The binder covers a patch of two helical stretches and nearby loops, where exposed hydrophobic side chains sit among polar and charged ones. This surface belongs to 2-amino-4-hydroxy-6-hydroxymethyldihydropteridine pyrophosphokinase from Prevotellaceae.

Target sequence: MHKIILSVGTNFNCEQNAKLVKEKLTEEINEIRFSENLLTEPIGEIKSNGKFLNFLVYGSTEKGVEQLVSILKQIETQCGNTKFLRDEGKIAMDIDLLKYDNQRFHESDWTRDYIVKLMKHFDK

Starting minibinder, 79 residues: MSREELDRLKEELEDLVIEMYRAGEISEEQAMMYGHAIELLFIGEPGEIFERAKEDMEASDKPRFKRLLRLLEKGEAAL

Modelled complex:
């Protein structure tokens, strides 16, 4: 079993997609826990879109990094990500692997205010 | 079909949907449905959304709808 942390973000149908992704991740991740939901400002000044709904996911998996990332991409697609929506600045679902055991990913994300804030809720 | 050919096909499908939307030929709701159907096909999970999208495309004789359906069926046969 490998300990993992995911970040989840959406700025389109946020409540519906947050519910859907939590259901799908629960099917794939052992001992899953979710942080609180947080509204954050979009990165890169996306004019036509509202705030992101973000949260973190903790849990464990027997899968390797490559397998896990492939499954996370499939879940993003199942939640309705498309090129059409992306071109409109809309993200139905964005799931990033931040940590796998002691290995970190997306290093620039770790210093963002919402990541730091949400991580404190899981530091015990 | 090669991975490169599949990637090009997916991109062509996606671009066509966007072109049709920008041209006013399809609604936002159709563009979302068609885009979602394409994505689900390429991860091997076409299902009900894919079949509804095909039926919706088949309802039109307009050239871009026919091209979209032909490309989609090409992907279906390859996957």
């Amino acid at each position: 079993m490998h300990k993992i942390i995911l970040s989840v973000g959406t700025n389109f149908n946020c409540e519906q997609n947050a519910k859907l992704v939590k259901e799908k991740l629960t099917e794939e991740i052992n001992e899953i826990r979710f942080s609180e939901n947080l509204l954050t400002e979009p990165i890169g000044e996306i004019k036509s879109n509202g705030k992101f709904l973000n949260f973190l996911v903790y849990g464990s998996t027997e899968k390797g990094v490559e397998q896990l990332v492939s499954i996370l991409k499939q879940i993003e697609t199942q939640c309705g990500n498309t090129k059409f929506l992306r071109d409109e600045g809309k993200i139905a679902m964005d799931i990033d692997l931040l940590k796998y055991d002691n290995q970190r990913f997306h290093e620039s994300d770790w210093t963002r205010d919402y990541i730091v804030k949400l991580m404190k809720h899981f530091d015990k | 079909m090669s991975r490169e050919e599949l990637d090009r096909l997916k991109e062509e499908l996606e671009d066509l949907v966007i072109e049709m939307y920008r041209a006013g030929e399809i609604s936002e709701e159709q563009a979302m449905m068609y885009g979602h159907a394409i994505e689900l096909l390429f991860i091997g999970e076409p299902g009900e959304i894919f079949e509804r999208a095909k039926e919706d495309m088949e309802a039109s004789d307009k050239p871009r709808f026919k091209r979209l359906l032909r490309l989609l069926e090409k992907g279906e046969a390859a996957l």

All structures, and all verdicts on whether binding rises, falls or holds, are computed rather than measured. Each step makes substitutions in the template, the best binder so far.

## Step 1: position 11

Glu11, in helix 1, has no lasting target contact. Is Glu11 to Asp an upgrade? Yes, a large predicted upgrade, and it enters the template. Asp11 makes no lasting contact either, but binder Glu14 gains a hydrogen bond to the target's Lys83 backbone, so the effect may be indirect.

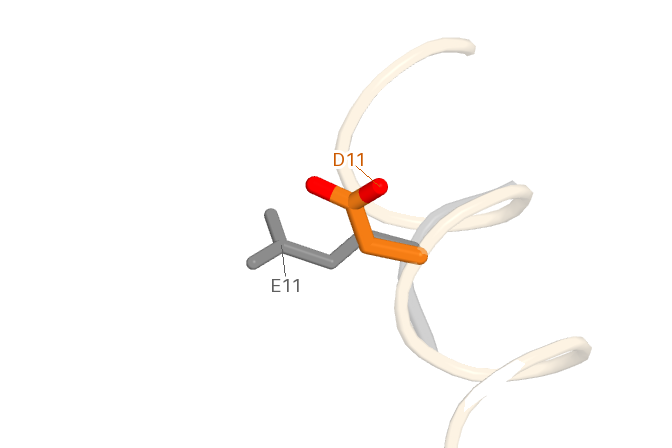
Glu11 to Asp, old side chain gray and new orange, with no target residue (otherwise blue) near enough to draw. Only one of the repeated predictions is pictured each time, with dashes for its possible hydrogen bonds; a bond that most other predictions lack is treated as absent in the text.

## Step 2: positions 18 and 45

Ile18 in helix 1 rests against target Lys83 and Phe84, while loop residue Glu45 hydrogen-bonds to target Gln78. Does Ile18 to Gln with Glu45 to Asp compromise binding? No, predicted binding is intact, and the template stays. Gln18 only grazes the target and Asp45 keeps the hydrogen bond. New contacts along helix 2 may offset those lost at target Lys83.

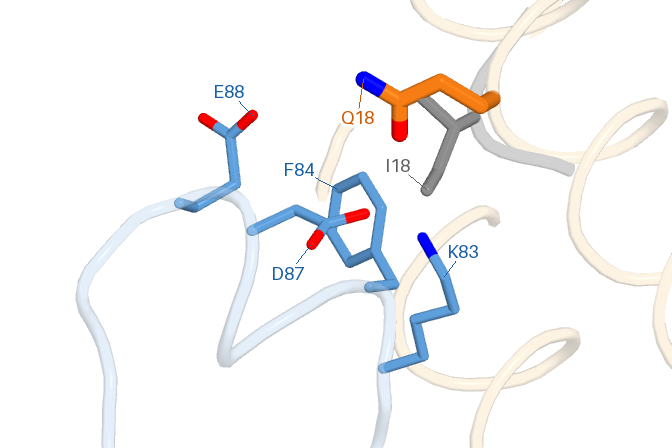
Ile18 to Gln, with target Lys83, Phe84, Asp87 and Glu88.

## Step 3: positions 14 and 15

Binder Glu14 and Asp15 hold target Lys83 by a backbone hydrogen bond and a salt bridge. Would Glu14 to Trp with Asp15 to Gln be a gain or a loss? A large predicted loss. Trp14 lies against target Thr82 and Phe84, while Gln15 loses contact. Removing both acids beside a lysine is the likely cost.

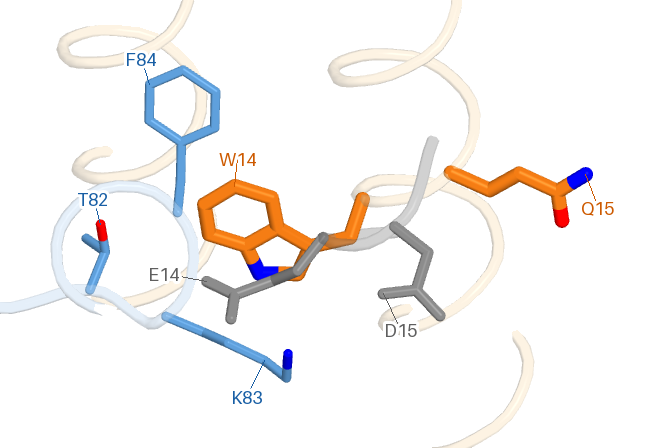
Glu14 to Trp and Asp15 to Gln, with target Thr82, Lys83 and Phe84.

## Step 4: position 31

Ala31 in helix 2 touches target Phe84. What is the net effect of Ala31 to Ile? A large net loss in modelled binding. The binder can no longer be placed reliably, perhaps because a branched side chain cannot fit beside that ring.

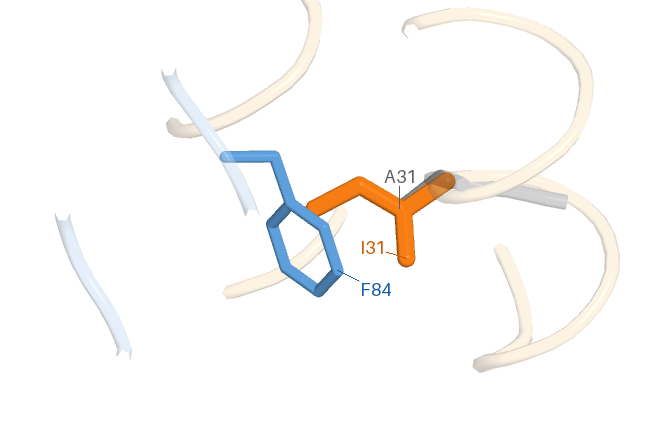
Ala31 to Ile, overlaid on the template's pose, with target Phe84.

## Step 5: positions 18 and 39

Ile18 contacts target Lys83 and Phe84, and Glu39 in helix 2 meets target Thr82. With Ile18 to Glu and Glu39 to His, is binding tighter or looser? Much looser, by prediction. No dependable arrangement emerges, so contacts cannot apportion the blame.

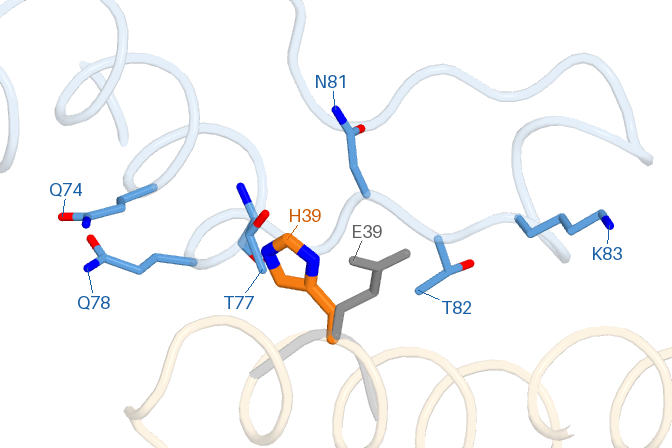
Glu39 to His, overlaid on the template's pose, with target Thr77, Asn81, Thr82 and neighbors.

## Step 6: positions 14 and 21

In helix 1, Glu14 bonds to the target's Lys83 backbone and Tyr21 leans on target Phe84. Is Glu14 to Gln with Tyr21 to Leu an upgrade? No, a steep predicted downgrade, with the binder's placement uncertain. Losing the charge, the aromatic contact or both could be responsible.

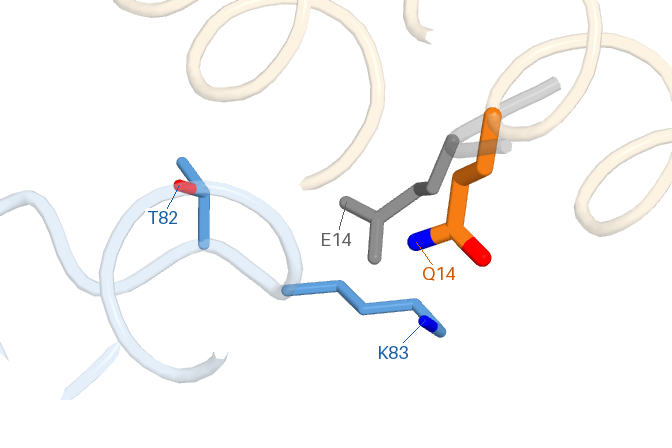
Glu14 to Gln, with target Thr82 and Lys83.

## Step 7: position 32

Met32 in helix 2 nestles against target Phe12, Phe84 and Leu85. Does Met32 to Glu compromise binding? No, computed binding holds, and the template is unchanged. Glu32 misses Phe12 but reaches the other two, probably through the nonpolar stem of its side chain.

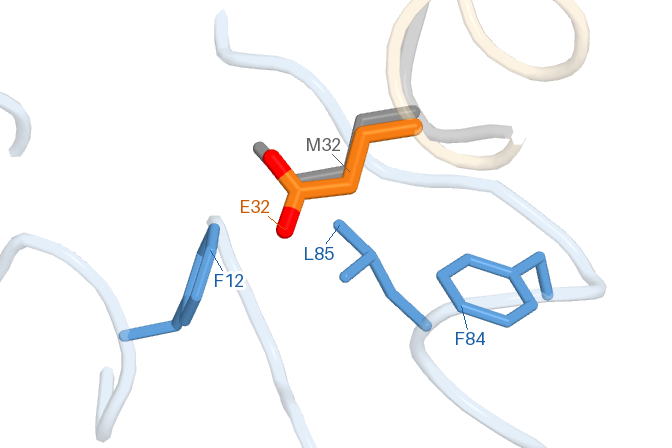
Met32 to Glu, with target Phe12, Phe84 and Leu85.

## Step 8: position 39

Glu39 lies against target Thr82. Would Glu39 to His alone be a gain or a loss? A large predicted loss, leaving no trustworthy model of the complex. This substitution could by itself explain step 5; a rigid ring may fit poorly against the target's loop.

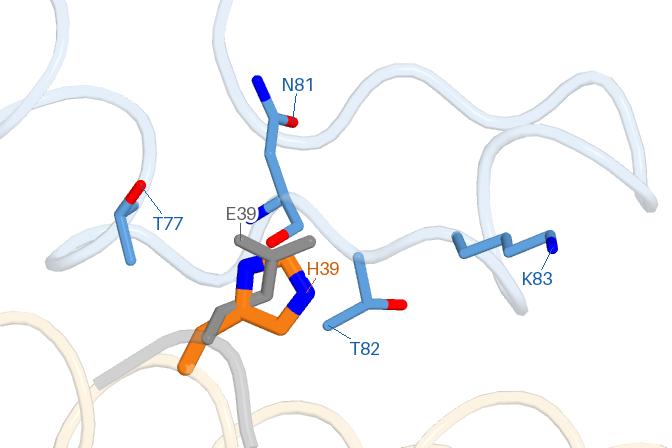
Glu39 to His, with target Thr77, Asn81, Thr82 and Lys83.

## Step 9: positions 28 and 31

Glu28 in helix 2 forms a salt bridge with target Lys90 and, like Ala31, touches target Phe84. What is the net effect of Glu28 to Phe with Ala31 to Gly? A predicted net gain, and both join the template. Phe28 spreads across target Phe84, Leu85, Glu88 and Lys90, while Gly31 just brushes Phe84. Broader packing plausibly outweighs the lost salt bridge, though neither substitution is tested alone.

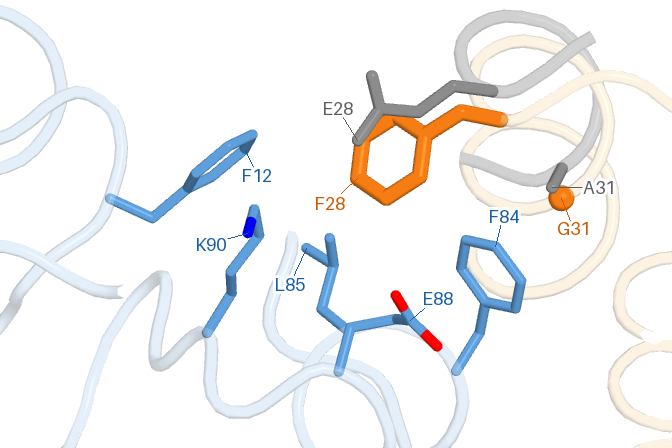
Glu28 to Phe and Ala31 to Gly, with target Phe84, Leu85, Glu88 and Lys90.

## Step 10: positions 36 and 45

His36 in helix 2 bonds to the target's Thr77 backbone and covers its Gly80; binder Glu45 bonds to target Gln78. Does His36 to Phe with Glu45 to Gln tighten or loosen binding? It is predicted to loosen it. Phe36 touches target Gln78 and Gly80, and Gln45 retains its hydrogen bond. The missing backbone bond or the lost charge may matter.

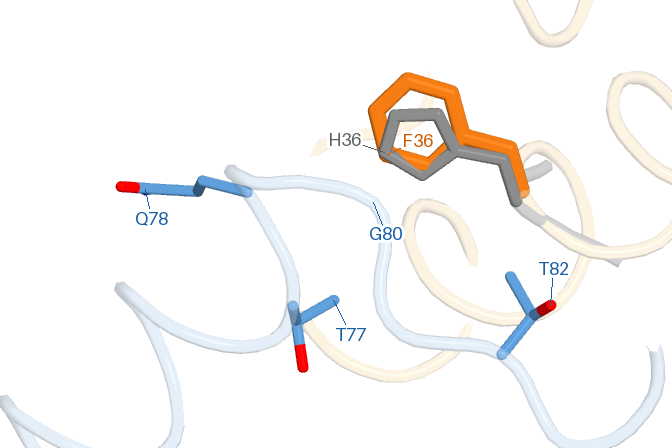
His36 to Phe, with target Thr77, Gln78, Gly80 and Thr82.

## Step 11: position 40

Leu40 in helix 2 sits against target Thr77. Is Leu40 to Phe an upgrade? No, it is a computed downgrade. Phe40 also reaches target Gln78, while binder His36 switches its backbone partner from target Thr77 to Gly80. The extra bulk may nudge the helix out of position.

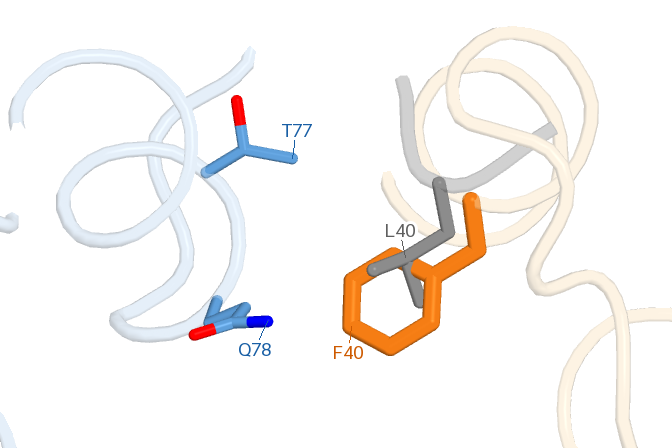
Leu40 to Phe, with target Thr77 and Gln78.

## Step 12: positions 36 and 39

His36 engages target Thr77 and Gly80, and Glu39 touches target Thr82. Does His36 to Phe with Glu39 to Gly compromise binding? It doesn't; it strengthens predicted binding, and both are carried forward. Phe36 covers target Gly80, Gly39 skims target Thr77, and binder Val17 now reaches target Phe84. Removing a side chain may let the binder settle closer.

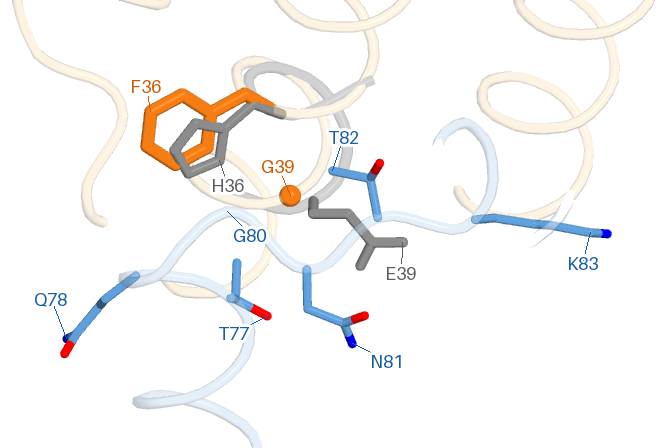
His36 to Phe and Glu39 to Gly, with target Thr77, Gly80, Thr82 and neighbors.

## Step 13: position 36

Phe36 rests on target Gly80. Would Phe36 to His be a gain or a loss? Neither, by prediction, so the template keeps Phe36. His36 restores the bond to the target's Thr77 backbone without evident benefit, which points to Gly39 as the source of the previous gain.

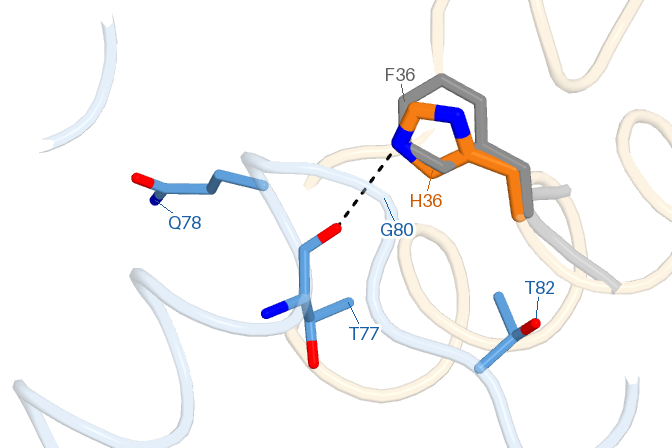
Phe36 to His, with target Thr77, Gln78, Gly80 and Thr82.

## Step 14: positions 35 and 39

In helix 2, Gly35 and Gly39 lightly touch target Thr82 and Thr77, respectively. What is the net effect of Gly35 to Glu with Gly39 to Gln? A large computed net loss. Glu35 bonds to the target's Phe84 backbone and Gln39 meets target Thr77, but binder Val17, Ile18 and Ile43 lose contacts. The added side chains may prop the surfaces apart.

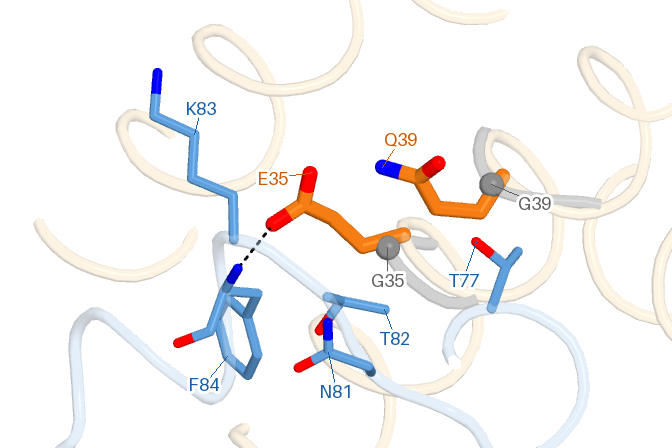
Gly35 to Glu and Gly39 to Gln, with target Thr77, Thr82, Phe84 and neighbors.

## Step 15: positions 18 and 31

Ile18 contacts target Lys83, Phe84 and Asp87, while Gly31 grazes that same Phe84. With Ile18 to His and Gly31 to Met, is binding tighter or looser? It is expected to be far looser, and no reliable placement is found. Crowding at position 31 would echo step 4, though His18 may contribute.

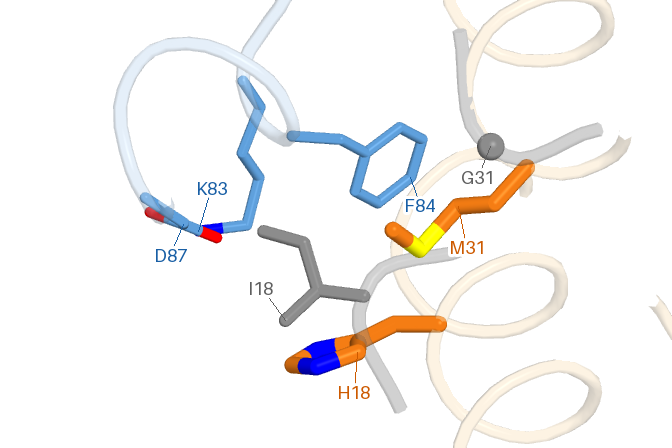
Ile18 to His and Gly31 to Met, with target Lys83, Phe84 and Asp87.

## Step 16: position 32

Met32 still touches target Phe12, Phe84 and Leu85. Is Met32 to Ile an upgrade? No, it is a predicted sideways move and is not adopted. Ile32 keeps only Phe84 and Leu85, again suggesting that reaching target Phe12 is optional.

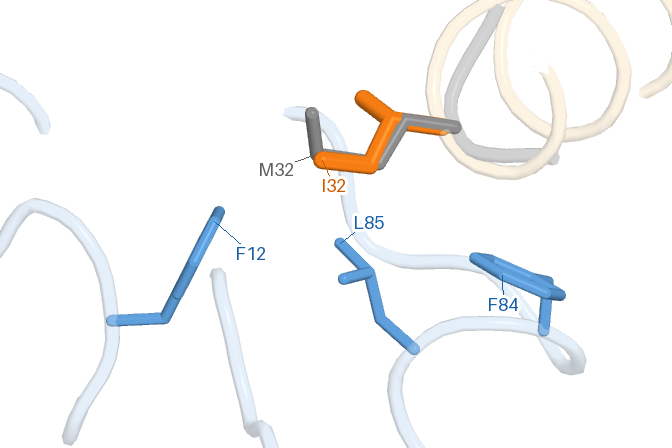
Met32 to Ile, with target Phe12, Phe84 and Leu85.

## Step 17: positions 18 and 45

Ile18 lies among target Lys83, Phe84 and Asp87, and Glu45 bonds to target Gln78. Does Ile18 to Asn with Glu45 to Tyr compromise binding? Yes, modelled binding suffers. Asn18 trades its packing for a hydrogen bond to Asp87, and Tyr45 touches Gln78 without bonding. Binder Asp15 and Arg22 also lose their salt bridges, probably adding to the cost.

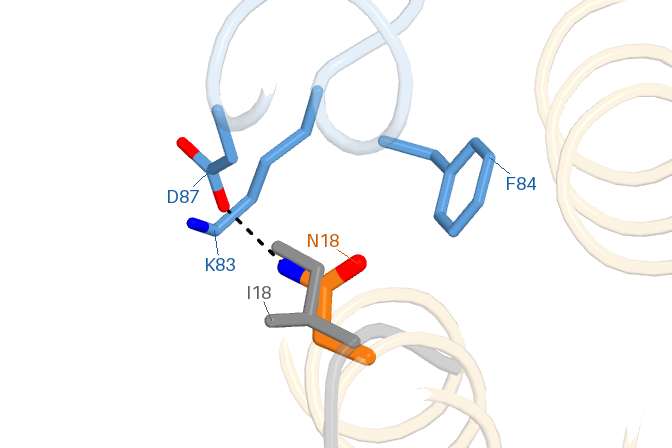
Ile18 to Asn, with target Lys83, Phe84 and Asp87.

## Step 18: positions 22 and 39

Arg22 in helix 1 pairs with target Asp87, and Gly39 skims target Thr77. Would Arg22 to Val with Gly39 to His be a gain or a loss? A large predicted loss, with no convincing bound arrangement. His39 is suspect after step 8, although removing the salt bridge may hurt too.

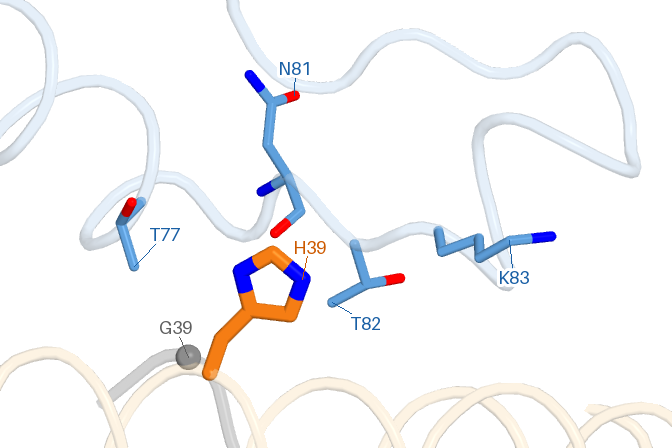
Gly39 to His, with target Thr77, Asn81, Thr82 and Lys83.

## Step 19: positions 28 and 32

Phe28 spans target Phe84, Leu85, Glu88 and Lys90; Met32 meets target Phe12, Phe84 and Leu85. What is the net effect of Phe28 to Ile with Met32 to Phe? A predicted net loss. Ile28 retains only target Phe84, while Phe32 adds target Lys90. A ring at 32 apparently cannot replace one at 28.

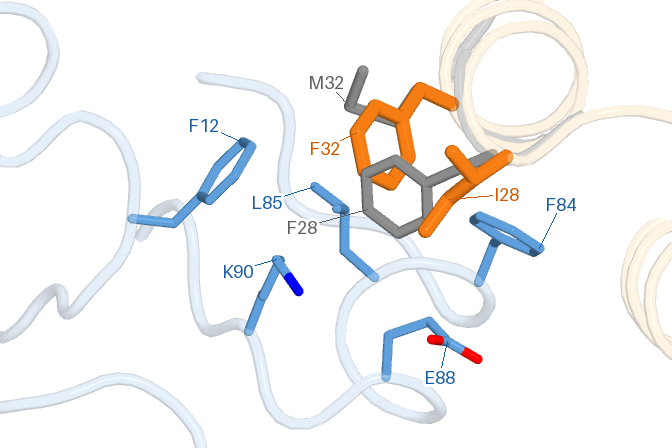
Phe28 to Ile and Met32 to Phe, with target Phe12, Phe84, Leu85, Glu88 and Lys90.

## What does this target want from a binder?

The best design comes from step 12 and carries Asp11, Phe28, Gly31, Phe36 and Gly39. It is predicted to bind far better than the start.

Final sequence: MSREELDRLKDELEDLVIEMYRAGEISFEQGMMYGFAIGLLFIGEPGEIFERAKEDMEASDKPRFKRLLRLLEKGEAAL

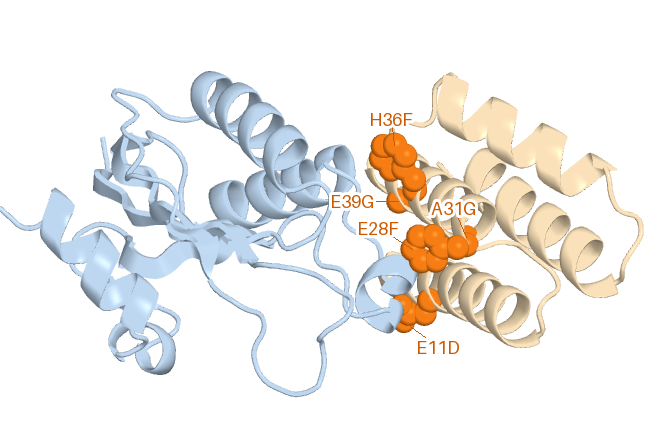
The final complex, target pale blue and binder pale orange, with side chains that differ from the start as orange spheres.

The predictions favor surrounding target Phe84 with hydrophobic side chains: binder Val17, Ile18, Tyr21, Met32 and an aromatic ring at 28. Around that center, they favor keeping Glu14 and Asp15 beside target Lys83, Arg22 paired with target Asp87, Ile43 against target Gln74 and Thr77, and an acid at 45 bonded to target Gln78. Asp is preferred at 11 despite making no lasting contact.

They also favor little or no side chain at binder positions 31, 35 and 39, where helix 2 seems to run close to the target. Position 32 tolerates Glu or Ile, and 36 accepts His or Phe. They weigh against bulk at 31, His at 39, Phe at 40 and filling 35 and 39 together, even where larger residues add contacts.